Mutations in a nanobody designed against a Bacillota anti-sigma factor antagonist

The starting design is a 112-residue nanobody (VHH) modelled against a largely helical face of an anti-sigma factor antagonist from Bacillota, which it meets with all three CDRs and part of its framework. The target sequence may represent one domain of the protein.

Target: MEMEYQVKGPYLIIQVGRELDHHQAEHIRQVLERIGRERDIRNIIFDFTKTTFMDSSGVGMLISRYRDLSMCGGTVCAAGVCPAVEKLFYVSGLHKIIRVYSEVEDVFNGQK

Starting nanobody: EVQLVESGGGLVQAGGSLRLSCVASGITLGDKLLAWYRQPPGNERDWVATIAGGSALYADSVKGRFTVSRDNAKNTLYLQMNSLEPEDTATYYCWDLENNIWGQGTLVTVSS

In silico complex, binder last:
Amino acid sequence: MEMEYQVKGPYLIIQVGRELDHHQAEHIRQVLERIGRERDIRNIIFDFTKTTFMDSSGVGMLISRYRDLSMCGGTVCAAGVCPAVEKLFYVSGLHKIIRVYSEVEDVFNGQK
Amino acid sequence: EVQLVESGGGLVQAGGSLRLSCVASGITLGDKLLAWYRQPPGNERDWVATIAGGSALYADSVKGRFTVSRDNAKNTLYLQMNSLEPEDTATYYCWDLENNIWGQGTLVTVSS
């Protein structure tokens, strides 16, 4: 399926699908490559509002994006993460490098 | 029967090195989401490192000293531990997060 994304200020907002598996992770990589040809991608918000599942491919993709953006002083964060996926963030250590927000708008409103 | 078996623990002087192994049977580790945890004497299990696909993430307390890797031909997860400190004394466990399977642990004691 075609992935939705939005640019808002310095942020690229990626709508993650229902399952963040190998296929979705590869699709995100391809979309980011296309966008990167036209824009300087520095900050990514992954919108997990529709996401109910994530596997090792998803975790690996998130780590890779964090590394890439950290090299240029950028950030990766997540929003709208359901309890099951949020638990995976904690037990895998992802929460140490990717901040989780309740909603995408919270990233823009100063983190309260 | 599905099992994870850790080995390679022991007594080591501060500044020394150890390599822990976690051999899987009954399942294939592959690119699965795998982690190392440790339990210091009298304390709860703490996250040490995660490997997901070709990516790895480390707790701040071990970053730069420990390296997680895997050998799929031997169905084995490794933890290379360098520059060991007394604070690294713990029972080390490997964990297959996807199948929720823990090993029985291997004790590492670091003396000053």
């Amino acid at each position: 399926m075609e992935m939705e994304y939005q640019v808002k200020g310095p942020y690229l907002i990626i709508q993650v699908g229902r399952e963040l598996d190998h296929h979705q992770a590869e699709h995100i990589r391809q979309v980011l490559e296309r966008i990167g040809r036209e824009r300087d991608i520095r900050n990514i918000i992954f919108d997990f509002t529709k996401t109910t599942f994530m596997d090792s491919s998803g975790v690996g993709m998130l780590i890779s994006r964090y590394r890439d953006l950290s090299m240029c002083g950028g950030t990766v964060c997540a929003a709208g993460v359901c309890p099951a996926v949020e638990k995976l963030f904690y037990v895998s250590g992802l929460h140490k490098i990717i901040r989780v927000y309740s909603e995408v708008e919270d990233v823009f409103n100063g983190q309260k | 029967e599905v099992q994870l078996v850790e080995s390679g623990g022991g007594l080591v002087q501060a500044g020394g090195s150890l390599r822990l192994s976690c051999v899987a049977s009954g399942i294939t580790l592959g690119d699965k989401l795998l982690a190392w945890y440790r339990q210091p004497p009298g304390n709860e299990r703490d996250w040490v490192a995660t490997i997901a696909g070709g990516s790895a993430l480390y707790a701040d307390s071990v970053k730069g000293r420990f390296t997680v890797s895997r050998d799929n031909a031997k169905n084995t997860l490794y933890l290379q531990m360098n520059s060991l400190e007394p604070e690294d004394t713990a029972t080390y466990y490997c964990w297959d997060l996807e199948n929720n399977i823990w090993g029985q642990g291997t004790l590492v004691t670091v003396s000053s």

Numbering is sequential along each chain and follows no antibody scheme. All structures, and all verdicts on whether binding rises, falls or holds, come from computation rather than measurement.

In CDR1, the Asp31 backbone hydrogen-bonds to target Ser56, and Leu33 rests against target Ser56, Val59 and Leu88. In CDR2, Thr50 hydrogen-bonds to the backbone of target Ser92, Ala52 touches target Val59, and Ser55 lies on target Ile63 while bonding to target Ser64. The backbone of binder Ala56 bonds to target Arg67, and binder Leu57 meets target Gly93 and Ile97. Framework Tyr37 and Trp47, with Trp95 and Leu97 of CDR3, gather around target Val91, Ser92 and Gly93, while binder Glu98 bonds to target Ser56.

All mutations are in the binder. Each mutant is built on and compared with the template, meaning the best design so far, initially the starting nanobody.

The mutant p.Leu33Phe + p.Leu97Arg is far inferior by the score. It yields no reliable pose, so its contacts cannot be read. Both leucines occupy largely nonpolar sites, Leu33 by target Val59 and Leu88 and Leu97 by target Val91 and Ser92. A bulky ring or a charged group could each be hard to accommodate, but their effects are not separated.

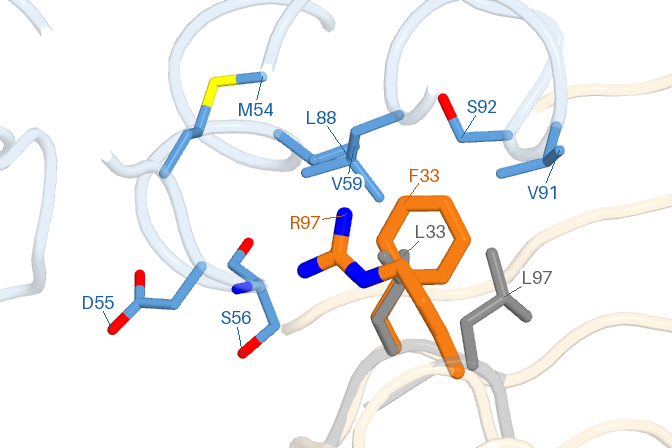
p.Leu33Phe + p.Leu97Arg laid onto the template's pose near target Val59, Leu88 and Val91, with old side chains gray, new ones orange and target residues blue. The close-ups each come from a single predicted structure, whose polar contacts are dashed; the description keeps to bonds found in a majority of the models.

In CDR1, p.Lys32Leu is computed to be favorable. Lysine and leucine alike only graze target Ser56, so the contacts do not explain the gain. Removing the charge may affect the loop itself. The mutation enters the template.

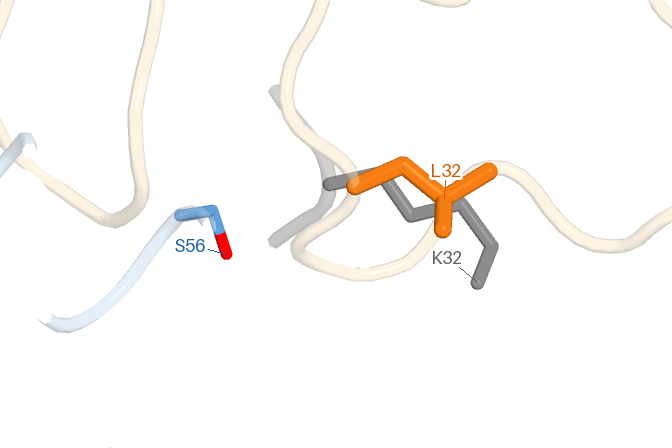
p.Lys32Leu beside target Ser56.

The CDR3 mutation p.Trp95Ile is superior by the score and is carried forward. Tryptophan lies against target Val91, whereas isoleucine makes no persistent target contact. Elsewhere, binder Ser55 gains contact with target Gly60, and binder Glu98 loses its hydrogen bond to target Ser56. Removing the large indole may let the rest of the surface settle more comfortably.

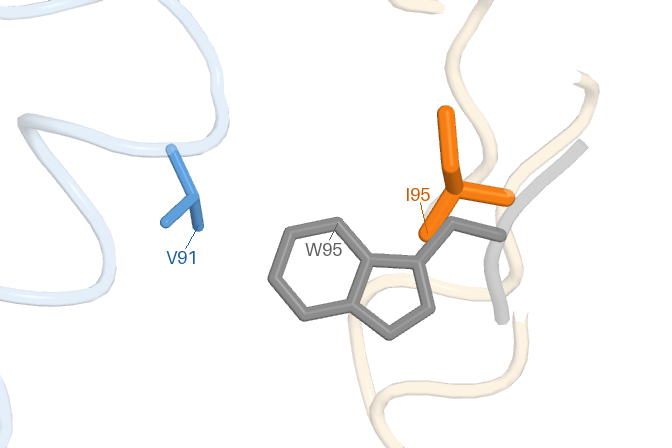
p.Trp95Ile near target Val91.

In CDR2, p.Thr50Leu is computed to be strongly unfavorable. Leucine still touches target Ser92 but has no hydroxyl to bond with its backbone. Binder Ser55 also leaves target Gly60, and binder Leu57 leaves target Ile63 and Gly93. The larger side chain probably both deprives a backbone group of its partner and pushes CDR2 away.

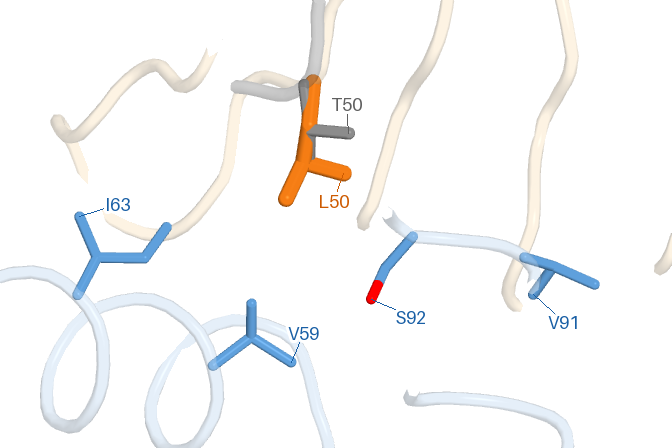
p.Thr50Leu among target Val59, Ile63, Val91 and Ser92.

Combining p.Leu57Phe + p.Leu97Met gives a mutant far inferior by the score. The nanobody adopts another pose. Binder residue 57 moves from target Ile63, Gly93, Leu94 and Ile97 to target Ser56, Val59, Leu88 and Ser92, while binder residue 97 trades target Val91 and Ser92 for Ile63. Both replacements are hydrophobic, which suggests that shape matters too, though neither can be blamed individually.

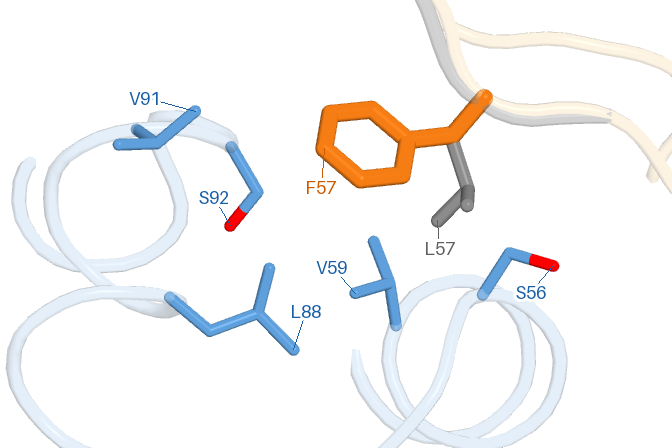
p.Leu57Phe near target Ser56, Val59, Leu88 and Ser92, with the old binder laid onto the new pose.

The mutation p.Thr50Ser is computed to be unfavorable. Serine preserves the contact and the hydrogen bond with target Ser92. Binder Leu33 even gains contact with that residue, and binder Glu98 regains its bond to target Ser56. The contacts therefore do not account for the decline, but threonine's methyl group may fill space or hold the hydroxyl in position.

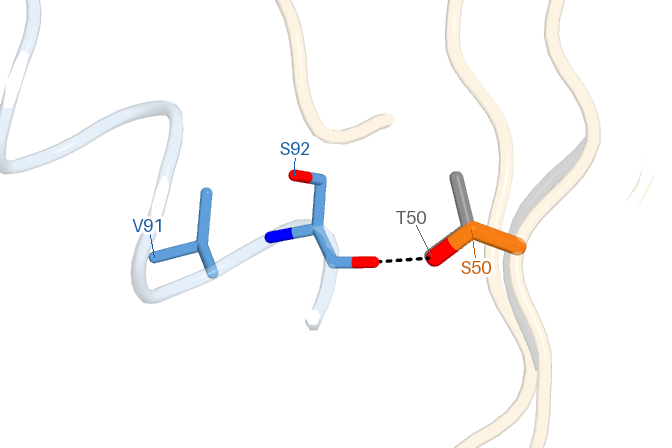
p.Thr50Ser beside target Val91 and Ser92.

With p.Ala56Phe, the score is essentially unchanged, and the template keeps alanine. This CDR2 residue bonds to target Arg67 through its backbone, which phenylalanine does equally, and the ring finds no partner. Binder Ala52 loses contact with target Ser56, and binder Leu57 with target Gly93 and Leu94, at no evident net cost.

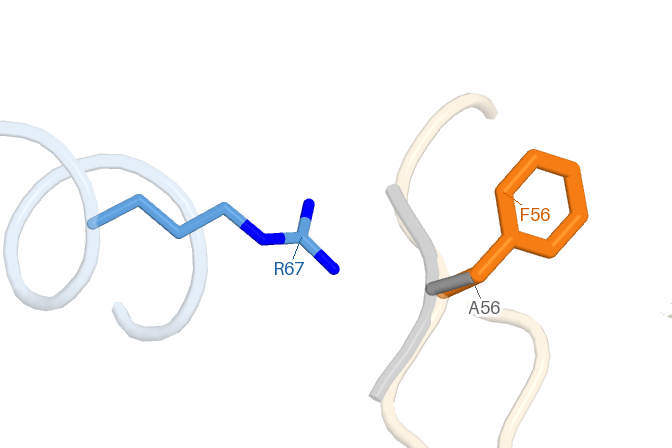
p.Ala56Phe beside target Arg67.

The pair p.Thr50Ser + p.Leu97Thr is computed to be strongly unfavorable. Binder Ser50 again holds the backbone of target Ser92, but Thr97 reaches only target Val91, where leucine also reached Ser92. Binder Leu33 shifts from target Ser56 to Ser92. Since p.Thr50Ser alone costs less on the same template, the shorter, more polar residue at binder position 97 probably adds to the loss.

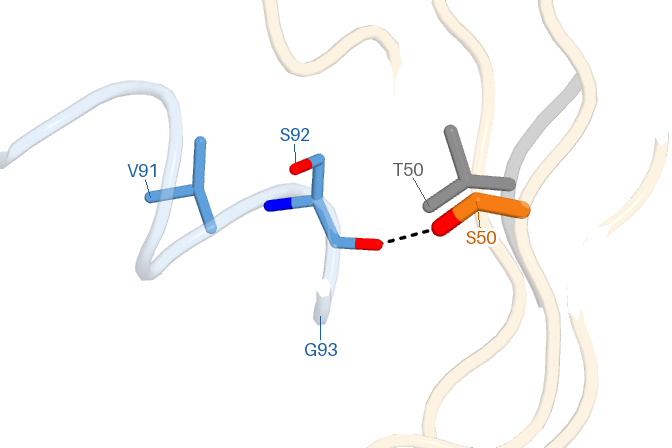
p.Thr50Ser in the double mutant, near target Val91, Ser92 and Gly93.

By the score, p.Thr50Ile + p.Ser55Arg is far inferior. The pose changes, leaving Ile50 on target Ile63 with no bond to Ser92. Binder Ser55 had bonded to target Ser64 and the Gly60 backbone, whereas arginine merely brushes target Val91. Both mutations replace a small hydroxyl-bearing residue with a larger one, and either could dislodge CDR2.

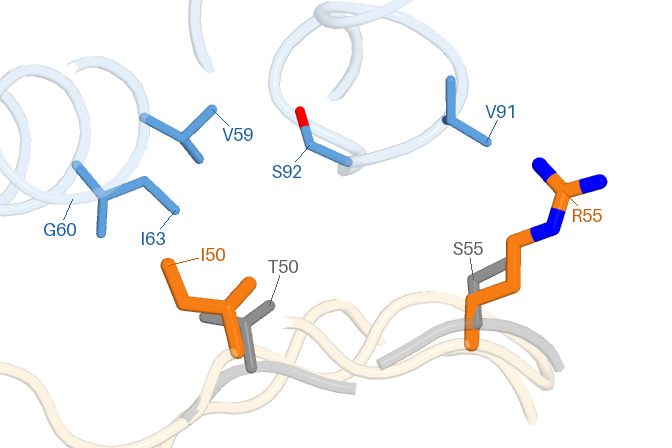
p.Thr50Ile + p.Ser55Arg near target Val59, Ile63, Val91 and Ser92, with the old binder laid onto the new pose.

On its own, p.Ala52Leu is computed to be strongly unfavorable. The alanine methyl in CDR2 sits against target Ser56 and Val59, and with leucine no dependable pose emerges. The likely reason is that the loop lies too close to the target helix to admit a longer side chain.

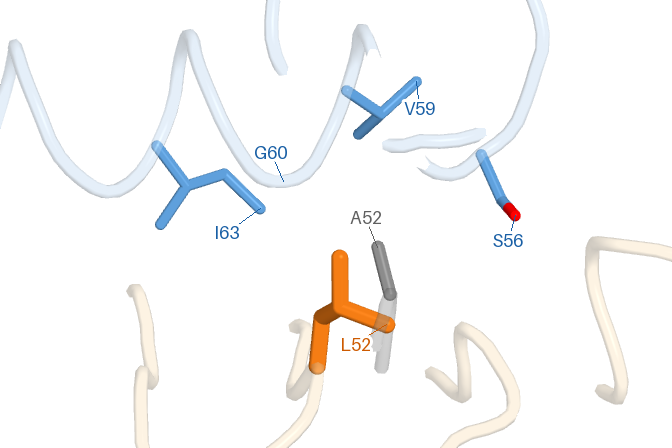
p.Ala52Leu near target Ser56, Val59, Gly60 and Ile63.

The mutant p.Leu33Ala + p.Leu97Ile is superior by the score and becomes the template. Ala33 gives up target Leu88, keeps Ser56 and Val59, and forms a backbone hydrogen bond to target Ser56 as binder Asp31 loses its own. Binder Ile97 retains target Val91 and Ser92. Binder Tyr37 now packs against target Val91, Leu57 reaches target Tyr66, and Glu98 bonds to the backbone of target Ser56. In exchange, binder Ala52 loses target Ser56, and binder Ser55 its bond to target Gly60. A smaller residue 33 may let CDR1 approach more closely, but the credit belongs to the pair.

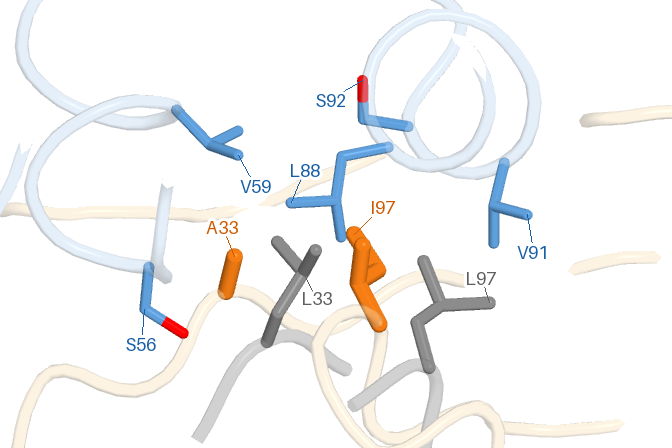
p.Leu33Ala + p.Leu97Ile against target Ser56, Val59, Leu88, Val91 and Ser92.

Introducing p.Thr50Ile + p.Glu98Leu is computed to be strongly unfavorable. Ile50 touches target Ile63 and Ser92 but cannot make threonine's hydrogen bond. In CDR3, Leu98 lies against target Asp55, Ser56 and Leu88, removing the like-charge approach of glutamate to Asp55 but also its bonds to the Ser56 side chain and backbone. The new packing apparently fails to repay the lost polar interactions, although each mutation's share is unknown.

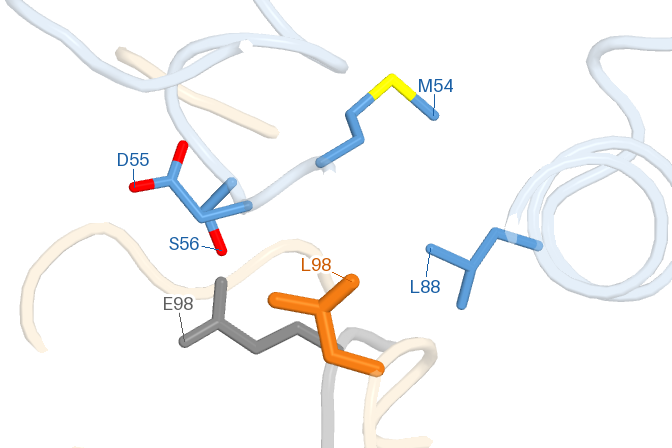
p.Glu98Leu beside target Asp55, Ser56 and Leu88.

Next, p.Ser55Gly + p.Ile97Met is inferior by the score. Glycine loses serine's bond to target Ser64 and only skims target Ile63 and Arg67. Methionine still covers target Val91 and Ser92, but binder Tyr37 no longer packs against Val91. The missing hydroxyl, a looser loop or the flexible methionine could each contribute.

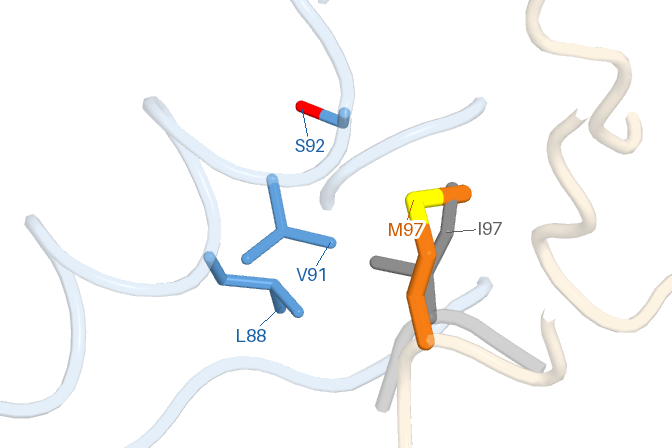
p.Ile97Met near target Leu88, Val91 and Ser92.

In CDR1, p.Asp31Leu is computed to be neutral and is not adopted. In this template Asp31 has only a glancing contact with target Ser56, and the same holds for leucine. Exchanging a charge for a hydrophobic group seems to matter little at this peripheral site.

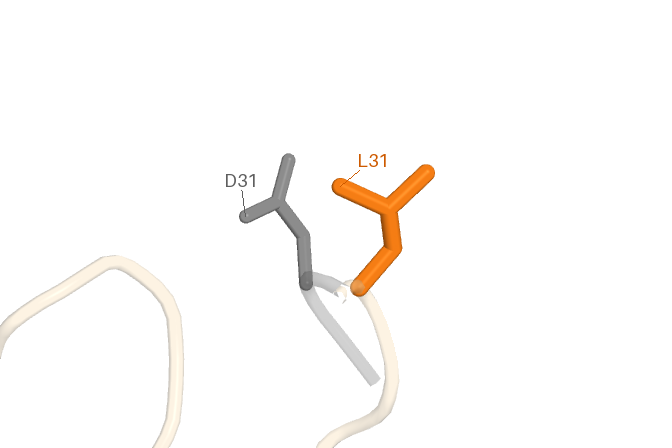
p.Asp31Leu, with no target residue close enough to be drawn.

The mutant p.Ser55Asn scores about level with the template, which retains serine. Asparagine stays on target Ile63, touches Ser64 and hydrogen-bonds to target Arg67 in place of Ser64. One compact polar side chain appears able to replace another here by finding a different partner on the same helix.

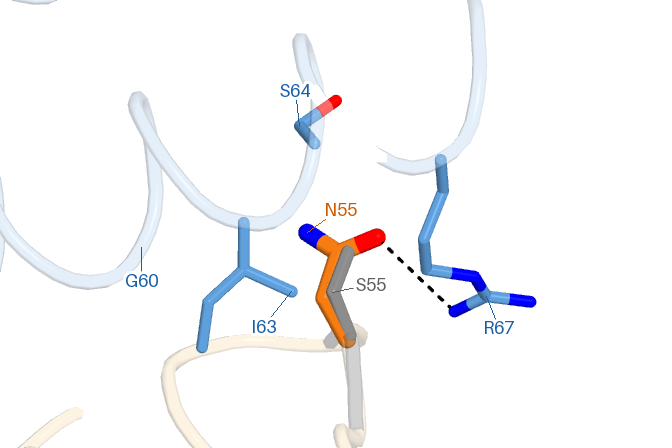
p.Ser55Asn among target Gly60, Ile63, Ser64 and Arg67.

Together, p.Leu57Met + p.Ile97Gln are far inferior by the score. The nanobody cannot be placed with confidence. In the template, Leu57 lies on target Ile63, Tyr66 and Ile97, while the binder's own Ile97 covers target Val91 and Ser92. Two branched hydrophobic residues give way to flexible ones, one of them polar, which plausibly weakens both patches.

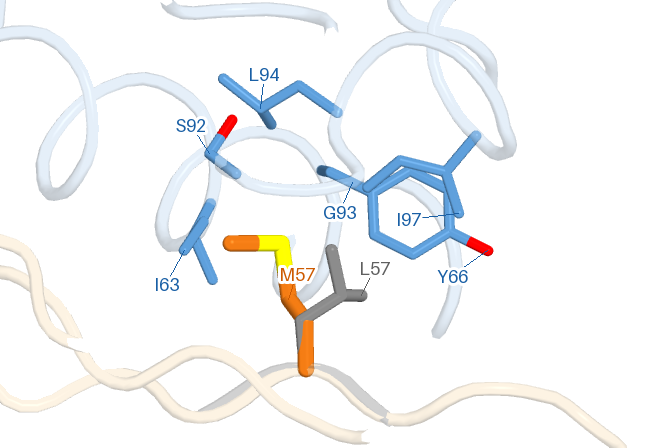
p.Leu57Met laid onto the template's pose near target Ile63, Tyr66, Leu94 and Ile97.

The combination p.Ala56Gln + p.Ile97Met is computed to be unfavorable. Binder Gln56 makes a backbone bond to target Arg67, which alanine now only grazes, and Met97 keeps target Val91 and Ser92. Binder Gly53 and Ser55 gain bonds to target Ser56 and Gly60, respectively. However, Ala33 loses its bond to target Ser56 and its contact with Val59, and Leu57 leaves target Tyr66. Methionine is shared with an earlier inferior mutant of this template, which casts suspicion on it without isolating it.

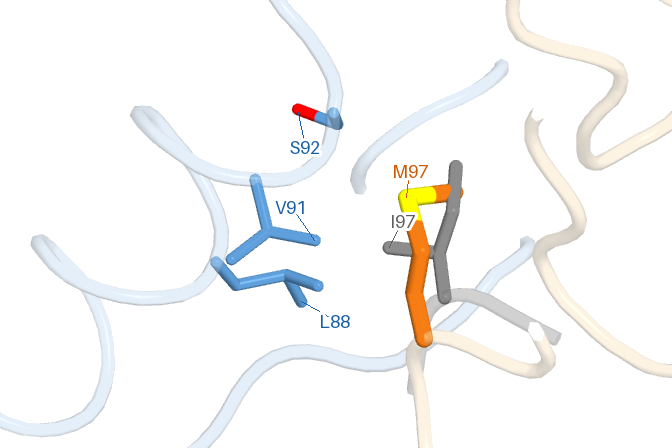
p.Ile97Met in the mutant also carrying p.Ala56Gln, near target Leu88, Val91 and Ser92.

The mutant p.Thr50Lys + p.Ser55Glu is far inferior by the score. No trustworthy pose is obtained. Long, charged side chains replace the small residues that bond to target Ser92 and Ser64. Although target Arg67 is nearby as a possible partner for glutamate, the pair is probably too large or too costly to bury.

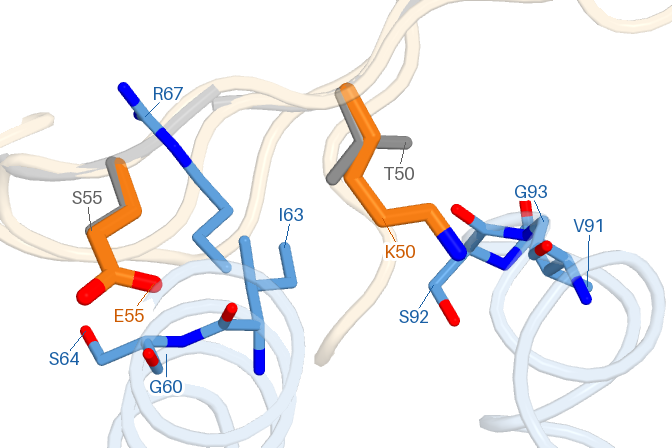
p.Thr50Lys + p.Ser55Glu laid onto the template's pose near target Ile63, Ser64, Arg67 and Ser92.

Applied to the template containing Ala33 and Ile97, p.Ala52Leu is computed to be strongly unfavorable. Ala52 here contacts only target Val59, yet leucine again leaves the complex without a credible pose. The same result in two backgrounds supports a tight limit on size at this position.

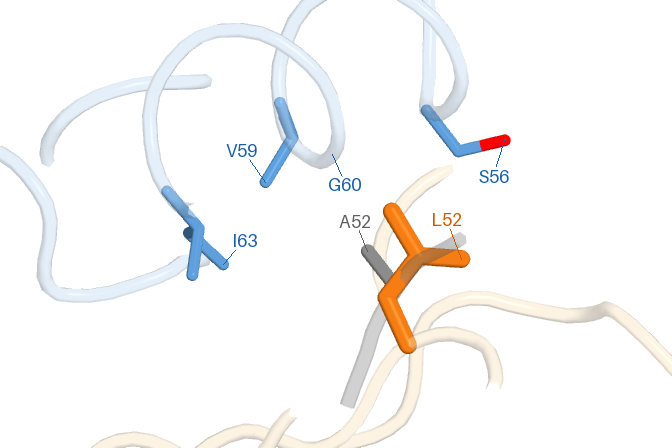
p.Ala52Leu in the later template, near target Ser56, Val59, Gly60 and Ile63.

The best design overall carries p.Lys32Leu + p.Leu33Ala + p.Trp95Ile + p.Leu97Ile. It is far superior to the starting nanobody by the score, and its interface is predicted with confidence.

Final nanobody: EVQLVESGGGLVQAGGSLRLSCVASGITLGDLALAWYRQPPGNERDWVATIAGGSALYADSVKGRFTVSRDNAKNTLYLQMNSLEPEDTATYYCIDIENNIWGQGTLVTVSS

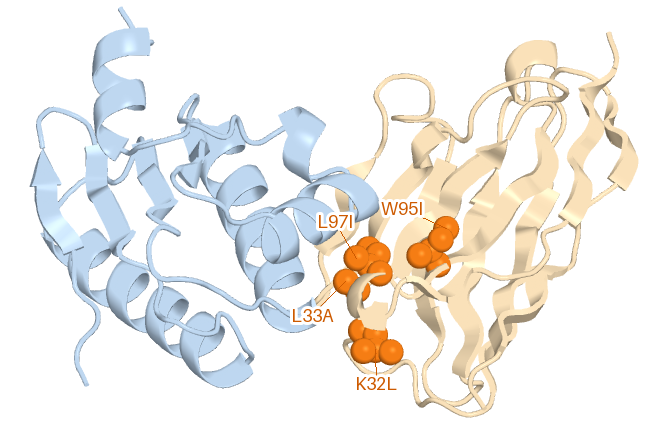
The whole final complex, with the target pale blue, the binder pale orange and the side chains that differ from the start as orange spheres.

The predictions favor a binder that meets the backbone of target Tyr90 to Ser92 with hydrogen bonds, supplied here by Tyr37, Trp47 and Thr50, and covers target Val91 and Ser92 with a branched hydrophobic residue such as binder Ile97. Threonine is preferred at binder position 50, where serine falls short and every mutant with a larger residue fares far worse. Against target Ser56 and Val59, the favored arrangement is small side chains, Ala33 and Ala52, with hydrogen bonds to Ser56 from the Ala33 backbone and from Glu98. Binder position 55 suits serine or asparagine facing target Ser64 and Arg67, and binder Leu57 provides aliphatic cover for target Ile63, Tyr66 and Ile97. Leucine at binder position 32 and isoleucine at 95 are favored despite little direct contact, while positions 31 and 56 tolerate the single substitutions tried.

The predictions argue most clearly against added bulk at binder positions 50 and 52. On the weaker evidence of paired mutations, they also discourage long charged residues at binder position 55, polar or flexible ones at 97, an aromatic ring at 33, and replacement of Leu57 or Glu98.